The target is a cystatin domain-containing protein from Cucumis, the genus of cucumbers and melons. The site our nanobody covers combines one face of a helix with neighbouring strands and a short connecting loop.

Target sequence: MSIEEIHHRLKPIIDINDPHVQIIGKLAVEDHDSHNPGEKLKFVRVVNGLKSDKYIGPGFTEVILYHLVLEAKTNEEINWTYATKLEKVYSGCLIRHVFLSFEPVLPYNKP

Starting nanobody: EVQLVESGGGLVQPGRSLTLSCAASGFTVSKYNVGWYRQAPGKQRELVAAIPDDYTAYADSVKGRFTISRDNAKNSIYLQMNSLRPEDTALYYCAKYDEAATDLRDVKFVEYWGQGTQVTVSS

The predicted pose of the binder on its target:
């Protein structure tokens, strides 16, 4: 099953302010920071996003794919927008996150 | 302030049923991971059942006998306990997990506990 096949099943997240959604955005920023020492971002909020229906992943895990747009601040108090993709993976009592990408989204209209 | 108030415990005979209730205040139960733990005398507190997001997870010892659920209108979670056994005797706790929890069996991820309600299964 390709990422493209899963992608076209994505639906808008209805309640973007849901704590379950906001925490995975925060975790994505923390994961990014762990791979980029000396550069720290402060998570602000998830702005919007898409999620898949539940599907069966490796080892009969249950998986939800998220495409999120979030805001975070640099050390200079400048808000930047980032796009991140991740999977939330459930295996019985275990919850894991598989972070797939984290990239800045540059504004075309200068703030 | 977050509060979790359990009720419904009692003394029952083996093979009978009980329903535990946990009334939550200070947060919306549908927006967080919640669960039930139990602790028998001299033992560690252990997971009974949890609701991560909209899924359910159970300890092996209670699968098929216990059912966790929630009622969003009453902001409450429940534990239906059927076919009770003497080894189910314990103080039962309602729990709210930290949002970043990764292992619902690990008590370090529980942010708030209720006071507990005693279940005693004896002849």
């Amino acid at each position: 099953m390709s990422i493209e096949e899963i992608h076209h099943r994505l639906k808008p997240i209805i309640d973007i302010n849901d704590p379950h959604v906001q925490i995975i955005g925060k975790l994505a920023v923390e994961d990014h920071d762990s791979h980029n020492p000396g550069e720290k971002l402060k998570f602000v909020r998830v702005v919007n996003g898409l999620k898949s229906d539940k599907y069966i992943g490796p080892g009969f895990t249950e998986v939800i794919l998220y495409h999120l747009v979030l805001e975070a601040k640099t050390n200079e108090e400048i808000n930047w927008t980032y796009a991140t993709k991740l999977e939330k993976v459930y295996s019985g009592c275990l919850i894991r996150h598989v972070f797939l990408s984290f990239e800045p989204v540059l504004p075309y209209n200068k703030p | 302030e977050v509060q979790l108030v359990e009720s419904g415990g009692g003394l029952v005979q083996p093979g009978r049923s009980l329903t535990l209730s946990c009334a939550a205040s200070g947060f919306t139960v549908s927006k967080y991971n919640v669960g039930w733990y139990r602790q028998a005398p001299g033992k560690q507190r252990e997971l009974v059942a949890a609701i991560p997001d909209d899924y359910t997870a159970y300890a092996d010892s209670v699968k098929g006998r216990f059912t966790i659920s929630r009622d969003n209108a009453k902001n409450s979670i429940y534990l239906q306990m059927n076919s009770l056994r003497p080894e189910d005797t314990a103080l039962y706790y309602c729990a709210k997990y930290d949002e970043a929890a990764t292992d619902l069996r690990d008590v370090k991820f529980v942010e708030y506990w209720g006071q507990g309600t005693q279940v005693t299964v004896s002849s």

All structures and outcomes here are predicted by a model, and none has been measured in an experiment. Residues are numbered sequentially along each chain, without an antibody numbering scheme. Each step edits the working design, meaning the best binder so far, and is compared with it.

What happens with phenylalanine in place of Tyr55? This residue in the binder's CDR2 loop rests against the target's Lys54, Glu62 and Tyr90.

Prediction: The score is about level, so tyrosine stays. Phenylalanine keeps all three neighbours and adds target Ile64, which suggests that the ring can do the job without its hydroxyl in this design.

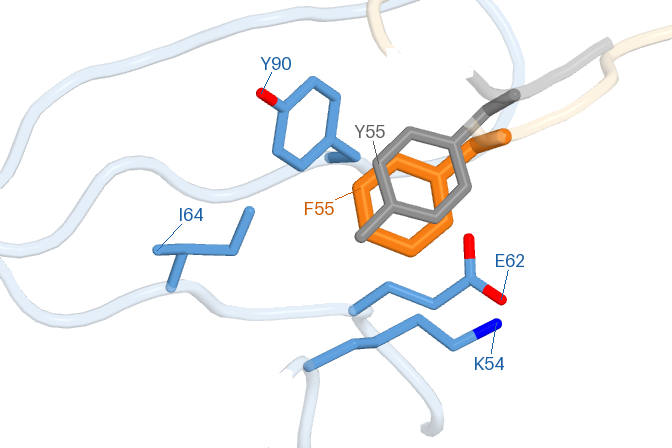
Phenylalanine (orange) in place of Tyr55 (gray), with target Lys54, Glu62, Ile64 and Tyr90 in blue. Dashes in these pictures mark polar contacts in a single prediction; a bond that most other predictions lack is treated as absent in the text.

How about leucine in place of Lys31, with isoleucine in place of Thr56? In CDR1, Lys31 forms a salt bridge to target Asp15, leans on Pro19 and hydrogen-bonds through its backbone to His20. Thr56, in CDR2, makes no lasting contact.

Prediction: The pair is superior by the score, and both edits enter the working design. Leu31 keeps only the Pro19 contact, and Ile56 has no steady partner. Binder Pro52 now meets target Tyr90, and binder Tyr55 bonds to the backbone of target Gly92, while binder Asp53 loses three polar links. CDR2 may be seated better, but neither edit can be credited alone.

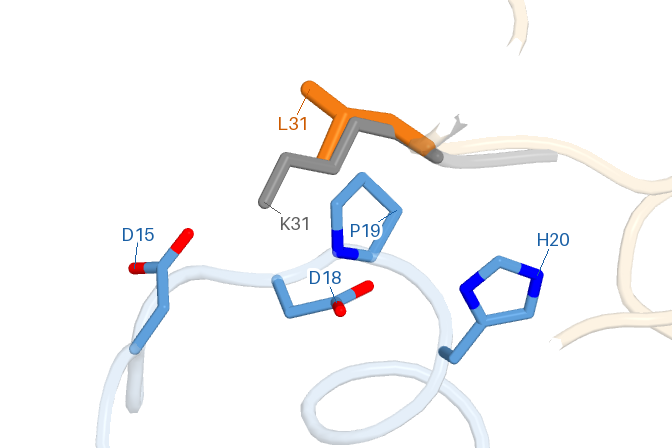
Leucine in place of Lys31, with target Asp15, Asp18, Pro19 and His20.

What comes of tyrosine in place of Asn33 and valine in place of Pro52? Asn33, in CDR1, hydrogen-bonds to target His20, while Pro52, in CDR2, lies against target Tyr90 and Ile95.

Prediction: By the score, this variant is inferior. Tyr33 touches target His20 and Ile95 and bonds to Lys88, and Val52 keeps proline's partners. Losing the bond to His20 is a plausible cost, though this step cannot separate the edits.

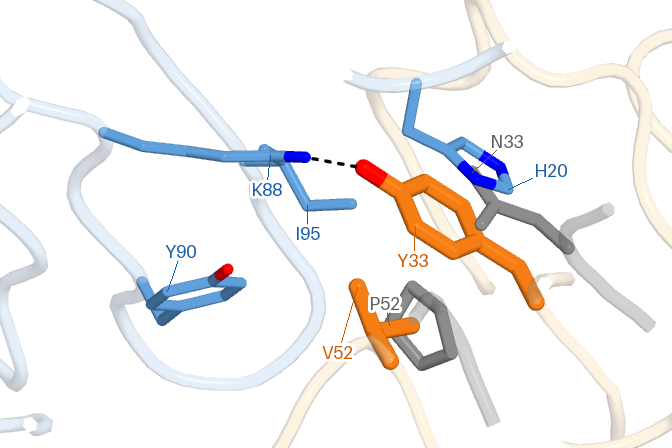
Tyrosine in place of Asn33 and valine in place of Pro52, with target His20, Lys88, Tyr90 and Ile95.

What does valine in place of Leu31 do? The leucine sits against Pro19 on the target's helix.

Prediction: The result is far inferior by the score. Val31 meets target Asp18 instead, and binder Asn33 loses its bond to target His20. A shorter side chain that branches next to the backbone may shift how CDR1 lies on the helix.

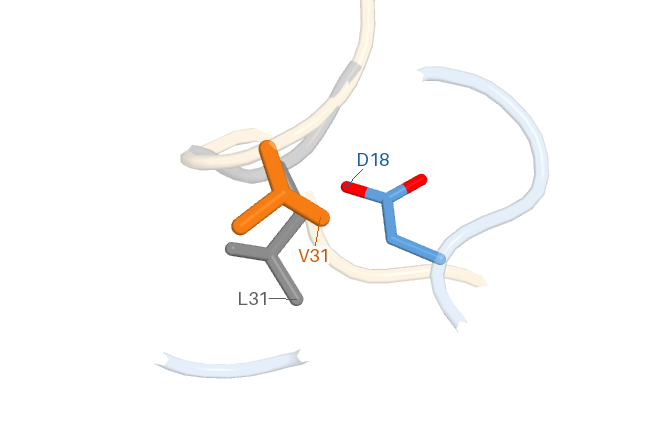
Valine in place of Leu31 near target Asp18, with the old binder overlaid on the new pose.

And aspartate in place of Ser30? This CDR1 serine only grazes target His20.

Prediction: Aspartate is inferior by the score. It finds no steady partner, and binder Leu31 comes away from target Pro19, although binder Asp54 gains a salt bridge to target Lys51. Extra negative charge may be unwelcome in a loop that faces the target's Asp15 and Asp18.

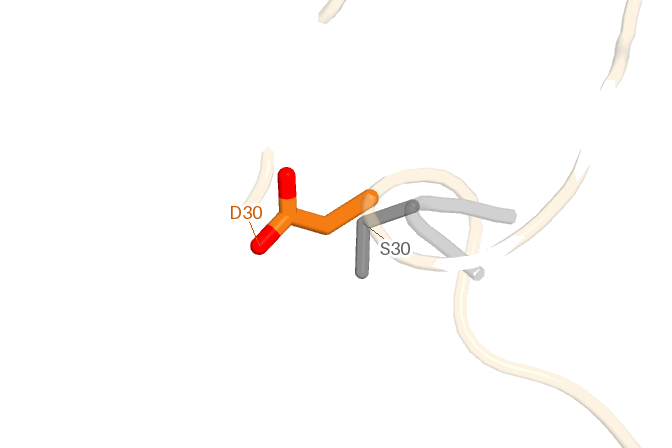
Aspartate in place of Ser30, with no target residue near enough to draw.

How does CDR3 take tyrosine in place of Glu99, plus valine in place of Ala101? Glu99 lies against target Ile23, and Ala101 just brushes target Ile95.

Prediction: Together they are inferior by the score. Tyr99 reaches target Pro19 as well as Ile23, Val101 still only skims Ile95, and binder Ala57 loses touch with target Cys93. These contacts do not clearly explain the decline.

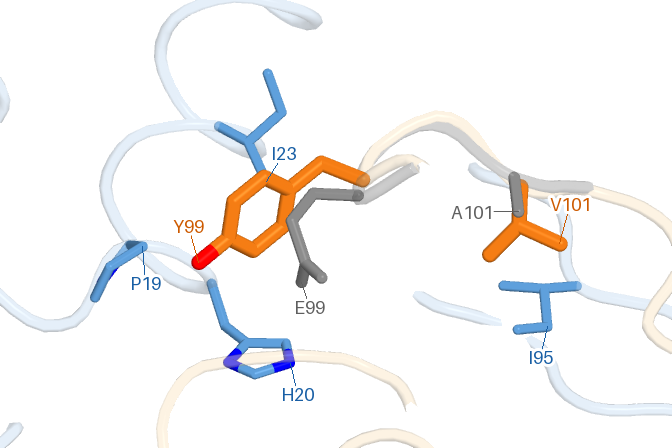
Tyrosine in place of Glu99 and valine in place of Ala101, with target Pro19, His20, Ile23 and Ile95.

What about isoleucine in place of Leu31, alongside arginine in place of Glu99? The existing residues touch the target helix at Pro19 and Ile23, respectively.

Prediction: This combination is far inferior by the score. Ile31 moves to target Asp18, Arg99 trades Ile23 for target Pro19 and His20, and binder Asn33 loses its hydrogen bond. The resemblance to Val31 suggests that branching near the backbone is again a problem, though arginine may contribute.

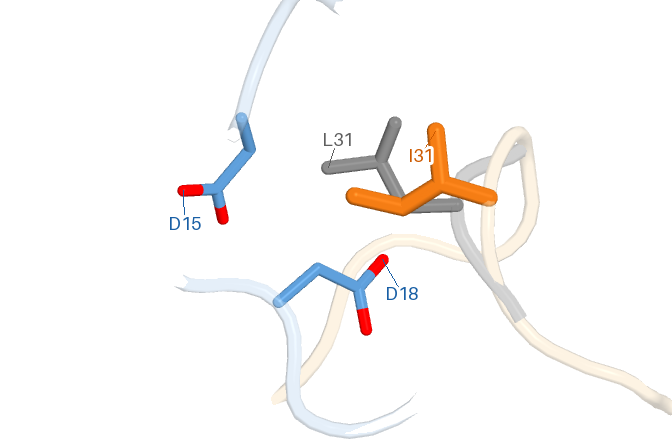
Isoleucine in place of Leu31 near target Asp15 and Asp18, with the old binder overlaid on the new pose.

What follows from phenylalanine in place of Leu104? This CDR3 leucine nestles against target Cys93 and Ile95, and its backbone hydrogen-bonds to that of Cys93.

Prediction: By the score, phenylalanine is far inferior. Its own contacts match leucine's, but binder Pro52 parts from target Tyr90, and binder Tyr55 loses its bond to target Gly92. The larger, rigid ring may push this stretch of the target away from CDR2.

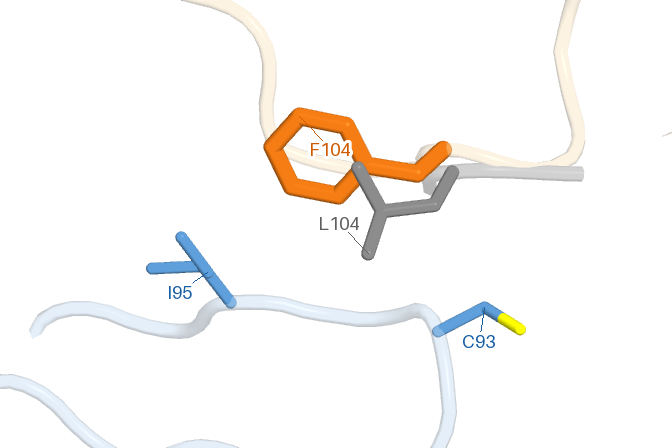
Phenylalanine in place of Leu104, with target Cys93 and Ile95.

How does tyrosine in place of Thr102 fare? This CDR3 threonine shares a backbone-to-backbone hydrogen bond with target Ile95.

Prediction: The score hardly moves, and threonine is kept. Tyrosine makes the same bond and adds no contact, probably because this position works through its main chain.

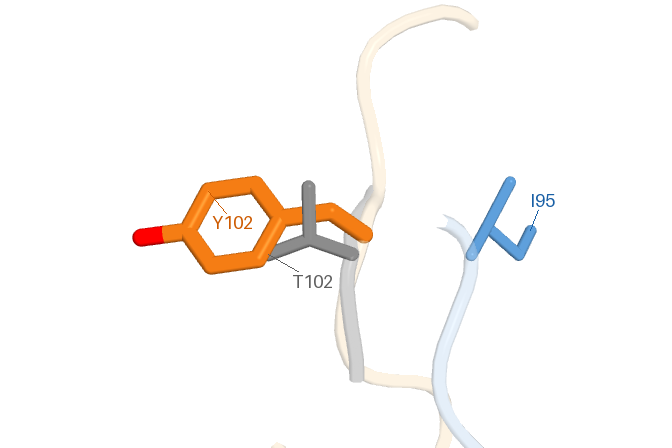
Tyrosine in place of Thr102, with target Ile95.

What is the effect of isoleucine in place of Tyr55? The tyrosine now lies against target Glu62 and Tyr90 and bonds to the Gly92 backbone.

Prediction: The edit is inferior by the score. Isoleucine touches target Lys54, Glu62 and Tyr90 but cannot make the bond. Since phenylalanine is tolerated in the starting design, the missing flat ring may matter as much as the hydroxyl.

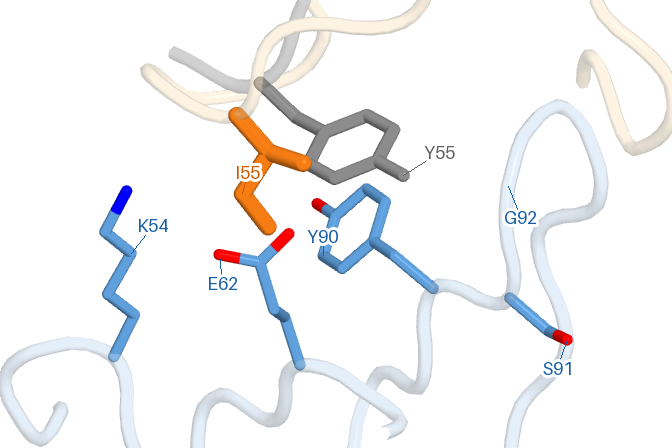
Isoleucine in place of Tyr55, with target Lys54, Glu62, Tyr90 and Gly92.

What happens with leucine in place of Glu99? The charged glutamate rests on the target's nonpolar Ile23.

Prediction: Leucine is superior by the score and joins the working design. It spans target Pro19, His20 and Ile23, while binder Asp53 regains a hydrogen bond to target His20 and a salt bridge to Lys88. A medium-sized hydrophobic side chain likely covers this helix face without the cost of burying a charge.

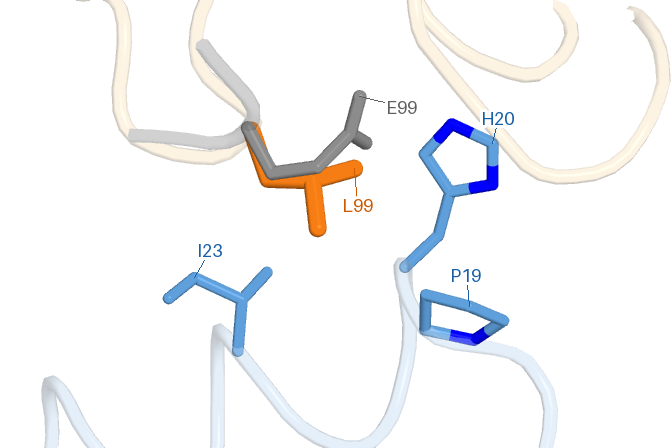
Leucine in place of Glu99, with target Pro19, His20 and Ile23.

How about serine in place of Asn33, with histidine in place of Tyr55? Asn33 bonds to target His20, and Tyr55 engages target Glu62, Tyr90 and Gly92.

Prediction: The variant comes out inferior by the score. Ser33 preserves the His20 bond, while His55 bonds to Glu62 and touches Tyr90 but lets go of Gly92. Binder Asp53 also loses its bond to target His20, and either loss could contribute.

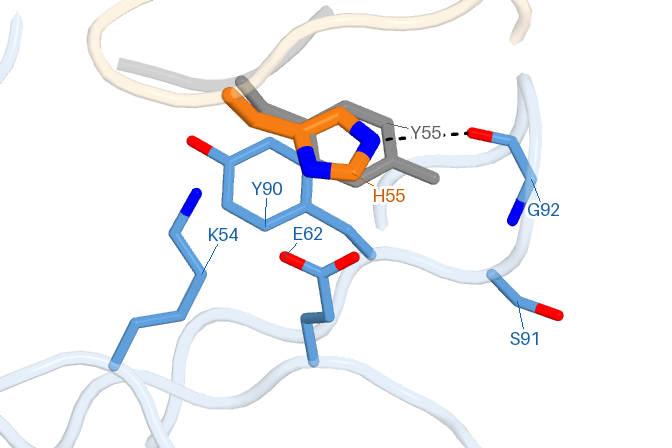
Histidine in place of Tyr55, with target Lys54, Glu62, Tyr90 and Gly92.

What do lysine in place of Leu31 and valine in place of Pro52 do together? Leu31 touches target Pro19. Pro52 sits against target Tyr90 and Ile95, with a backbone hydrogen bond to Tyr90.

Prediction: The designs are roughly tied, so neither edit is kept. Lys31 holds Pro19 and adds salt bridges to target Asp15 and Asp18. Val52 retains the packing without the bond, and binder Asp53 loses its polar links, so gains and losses may cancel.

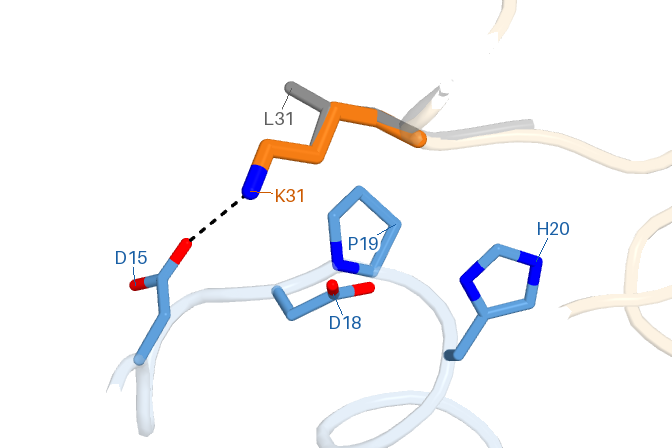
Lysine in place of Leu31, with target Asp15, Asp18, Pro19 and His20.

How does isoleucine in place of Tyr55 fare now that the binder carries Leu99? The tyrosine still contacts target Glu62, Tyr90 and Gly92.

Prediction: Here it is far inferior by the score. Isoleucine again picks up target Lys54 and gives up the Gly92 bond. Binder Pro52 also leaves target Ile95, and binder Ala100 leaves target Ile23, suggesting that the ring helps position more than its own loop.

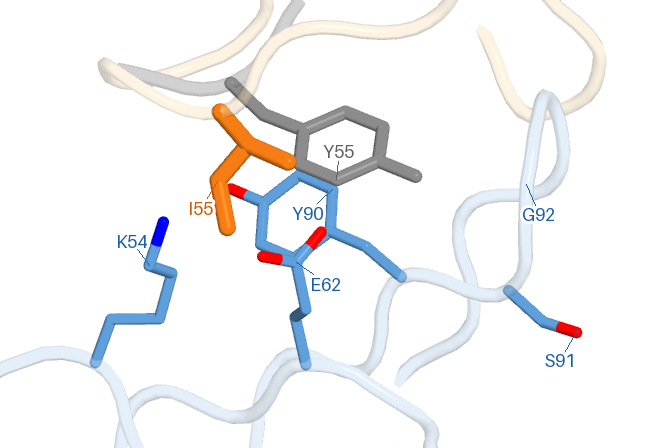
Isoleucine in place of Tyr55, beside target Lys54, Glu62, Tyr90 and Gly92.

And serine in place of Asp53? This CDR2 aspartate bonds to target His20 and pairs with Lys88, but also sits near the like charge of target Asp18.

Prediction: Serine proves inferior by the score. It still touches His20, with neither the hydrogen bond nor the salt bridge. Those attractions appear to be worth more than relief from the repulsion.

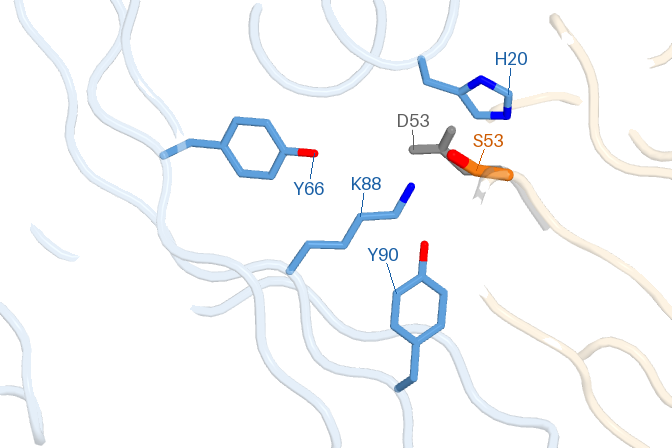
Serine in place of Asp53, with target His20, Tyr66, Lys88 and Tyr90.

What comes of valine in place of Asn33 and threonine in place of Tyr55? The existing residues hydrogen-bond to target His20 and Gly92, respectively, and the tyrosine also leans on Glu62 and Tyr90.

Prediction: By the score, the pair is far inferior. Val33 scarcely reaches His20, while Thr55 bonds to target Lys54 and Glu62 and stays against Tyr90. The new bonds seemingly cannot make up for the ring and the two original bonds.

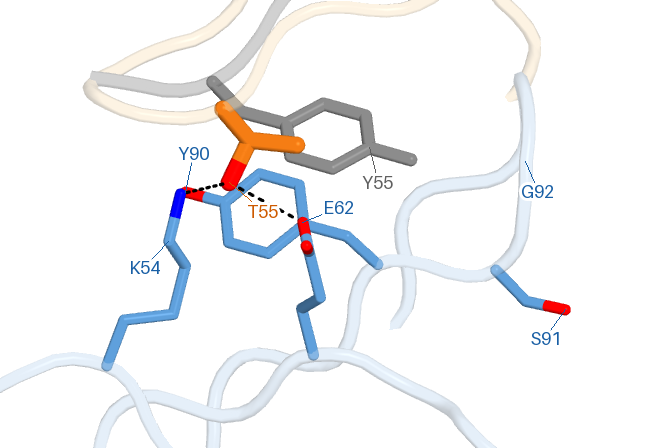
Threonine in place of Tyr55, with target Lys54, Glu62, Tyr90 and Gly92.

What does serine in place of Ala100 do? This CDR3 alanine tucks against Ile23 and Leu27 on the target helix.

Prediction: There is little change in the score, and alanine stays. Serine only brushes Ile23, so this small nonpolar contact may contribute modestly.

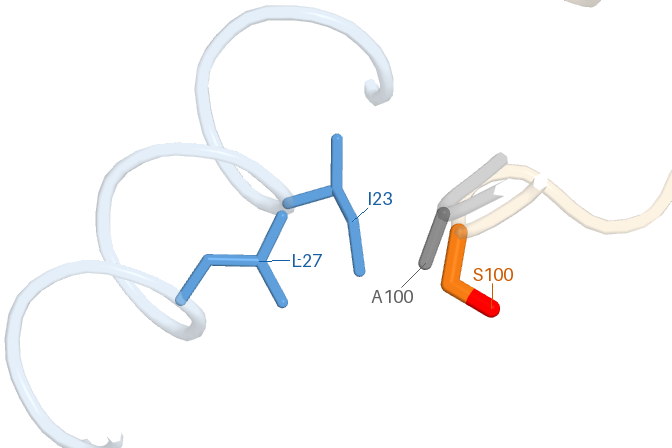
Serine in place of Ala100, with target Ile23 and Leu27.

What about lysine in place of Leu31 on its own? The leucine's partner remains target Pro19.

Prediction: The two score about the same, and leucine is retained. Lysine touches Pro19, forms salt bridges to target Asp15 and Asp18, and makes a backbone bond to His20. Its long carbon chain may stand in for leucine's. This hints that Ile56 matters to the second step's gain, but that edit is never tested alone and the background now differs.

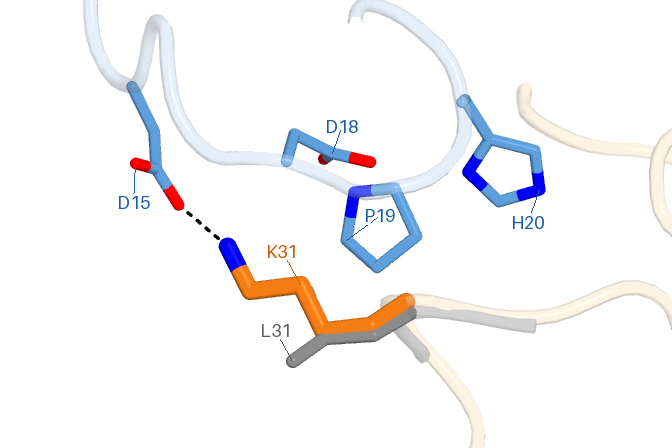
Lysine in place of Leu31, beside target Asp15, Asp18, Pro19 and His20.

How does the binder take isoleucine in place of Asn33? The asparagine supplies a hydrogen bond to target His20.

Prediction: The design is inferior by the score. Isoleucine makes only glancing contact with target His20 and Ile95, and binder Asp53 loses its bonds to target His20 and Lys88. Asn33 probably supports a small polar network that a hydrocarbon side chain cannot join.

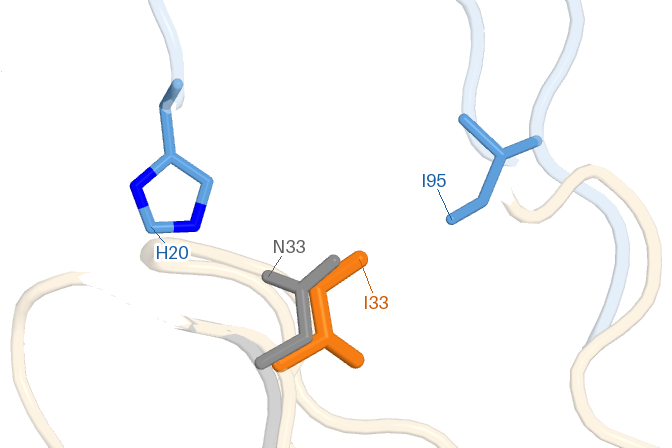
Isoleucine in place of Asn33, with target His20 and Ile95.

The best design overall carries leucine in place of Lys31, isoleucine in place of Thr56 and leucine in place of Glu99. It is far superior to the start by the score, and its interface is predicted with confidence.

Final nanobody: EVQLVESGGGLVQPGRSLTLSCAASGFTVSLYNVGWYRQAPGKQRELVAAIPDDYIAYADSVKGRFTISRDNAKNSIYLQMNSLRPEDTALYYCAKYDLAATDLRDVKFVEYWGQGTQVTVSS

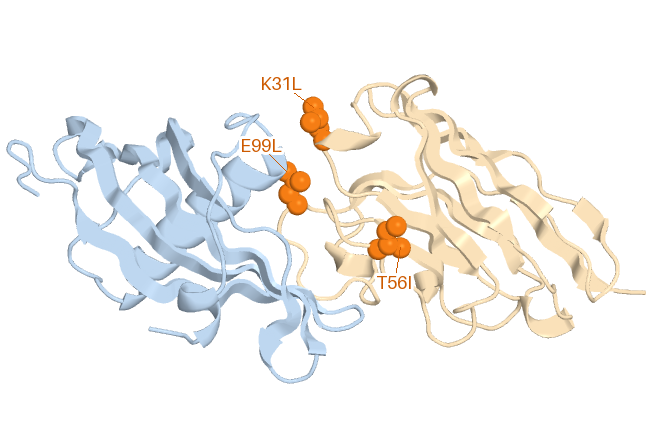
The final complex, with the target pale blue, the binder pale orange and the side chains that differ from the start as orange spheres.

So what does this target want? Against its helix, the predictions favor leucine at binder position 99, covering target Pro19, His20 and Ile23. Tyrosine and arginine there appear only in inferior pairs. Binder position 31 accepts leucine or lysine against target Pro19, while the binder's Asn33 and Asp53 supply polar partners for target His20 and, through the aspartate, Lys88.

Along the target's strands and loop, the predictions favor an aromatic ring such as tyrosine at binder position 55, next to target Tyr90, and leucine at 104, against target Cys93 and Ile95. Backbone bonds from binder positions 102 and 104 hold that edge. Ile56 is worth keeping although its role is unexplained, and positions 100 and 102 each tolerate the one alternative tried.

The binder edits that the predictions disfavor are branching near the backbone at 31, aspartate at 30, hydrophobic side chains at 33, loss of the acid at 53, loss of the ring at 55 and a bulky ring at 104.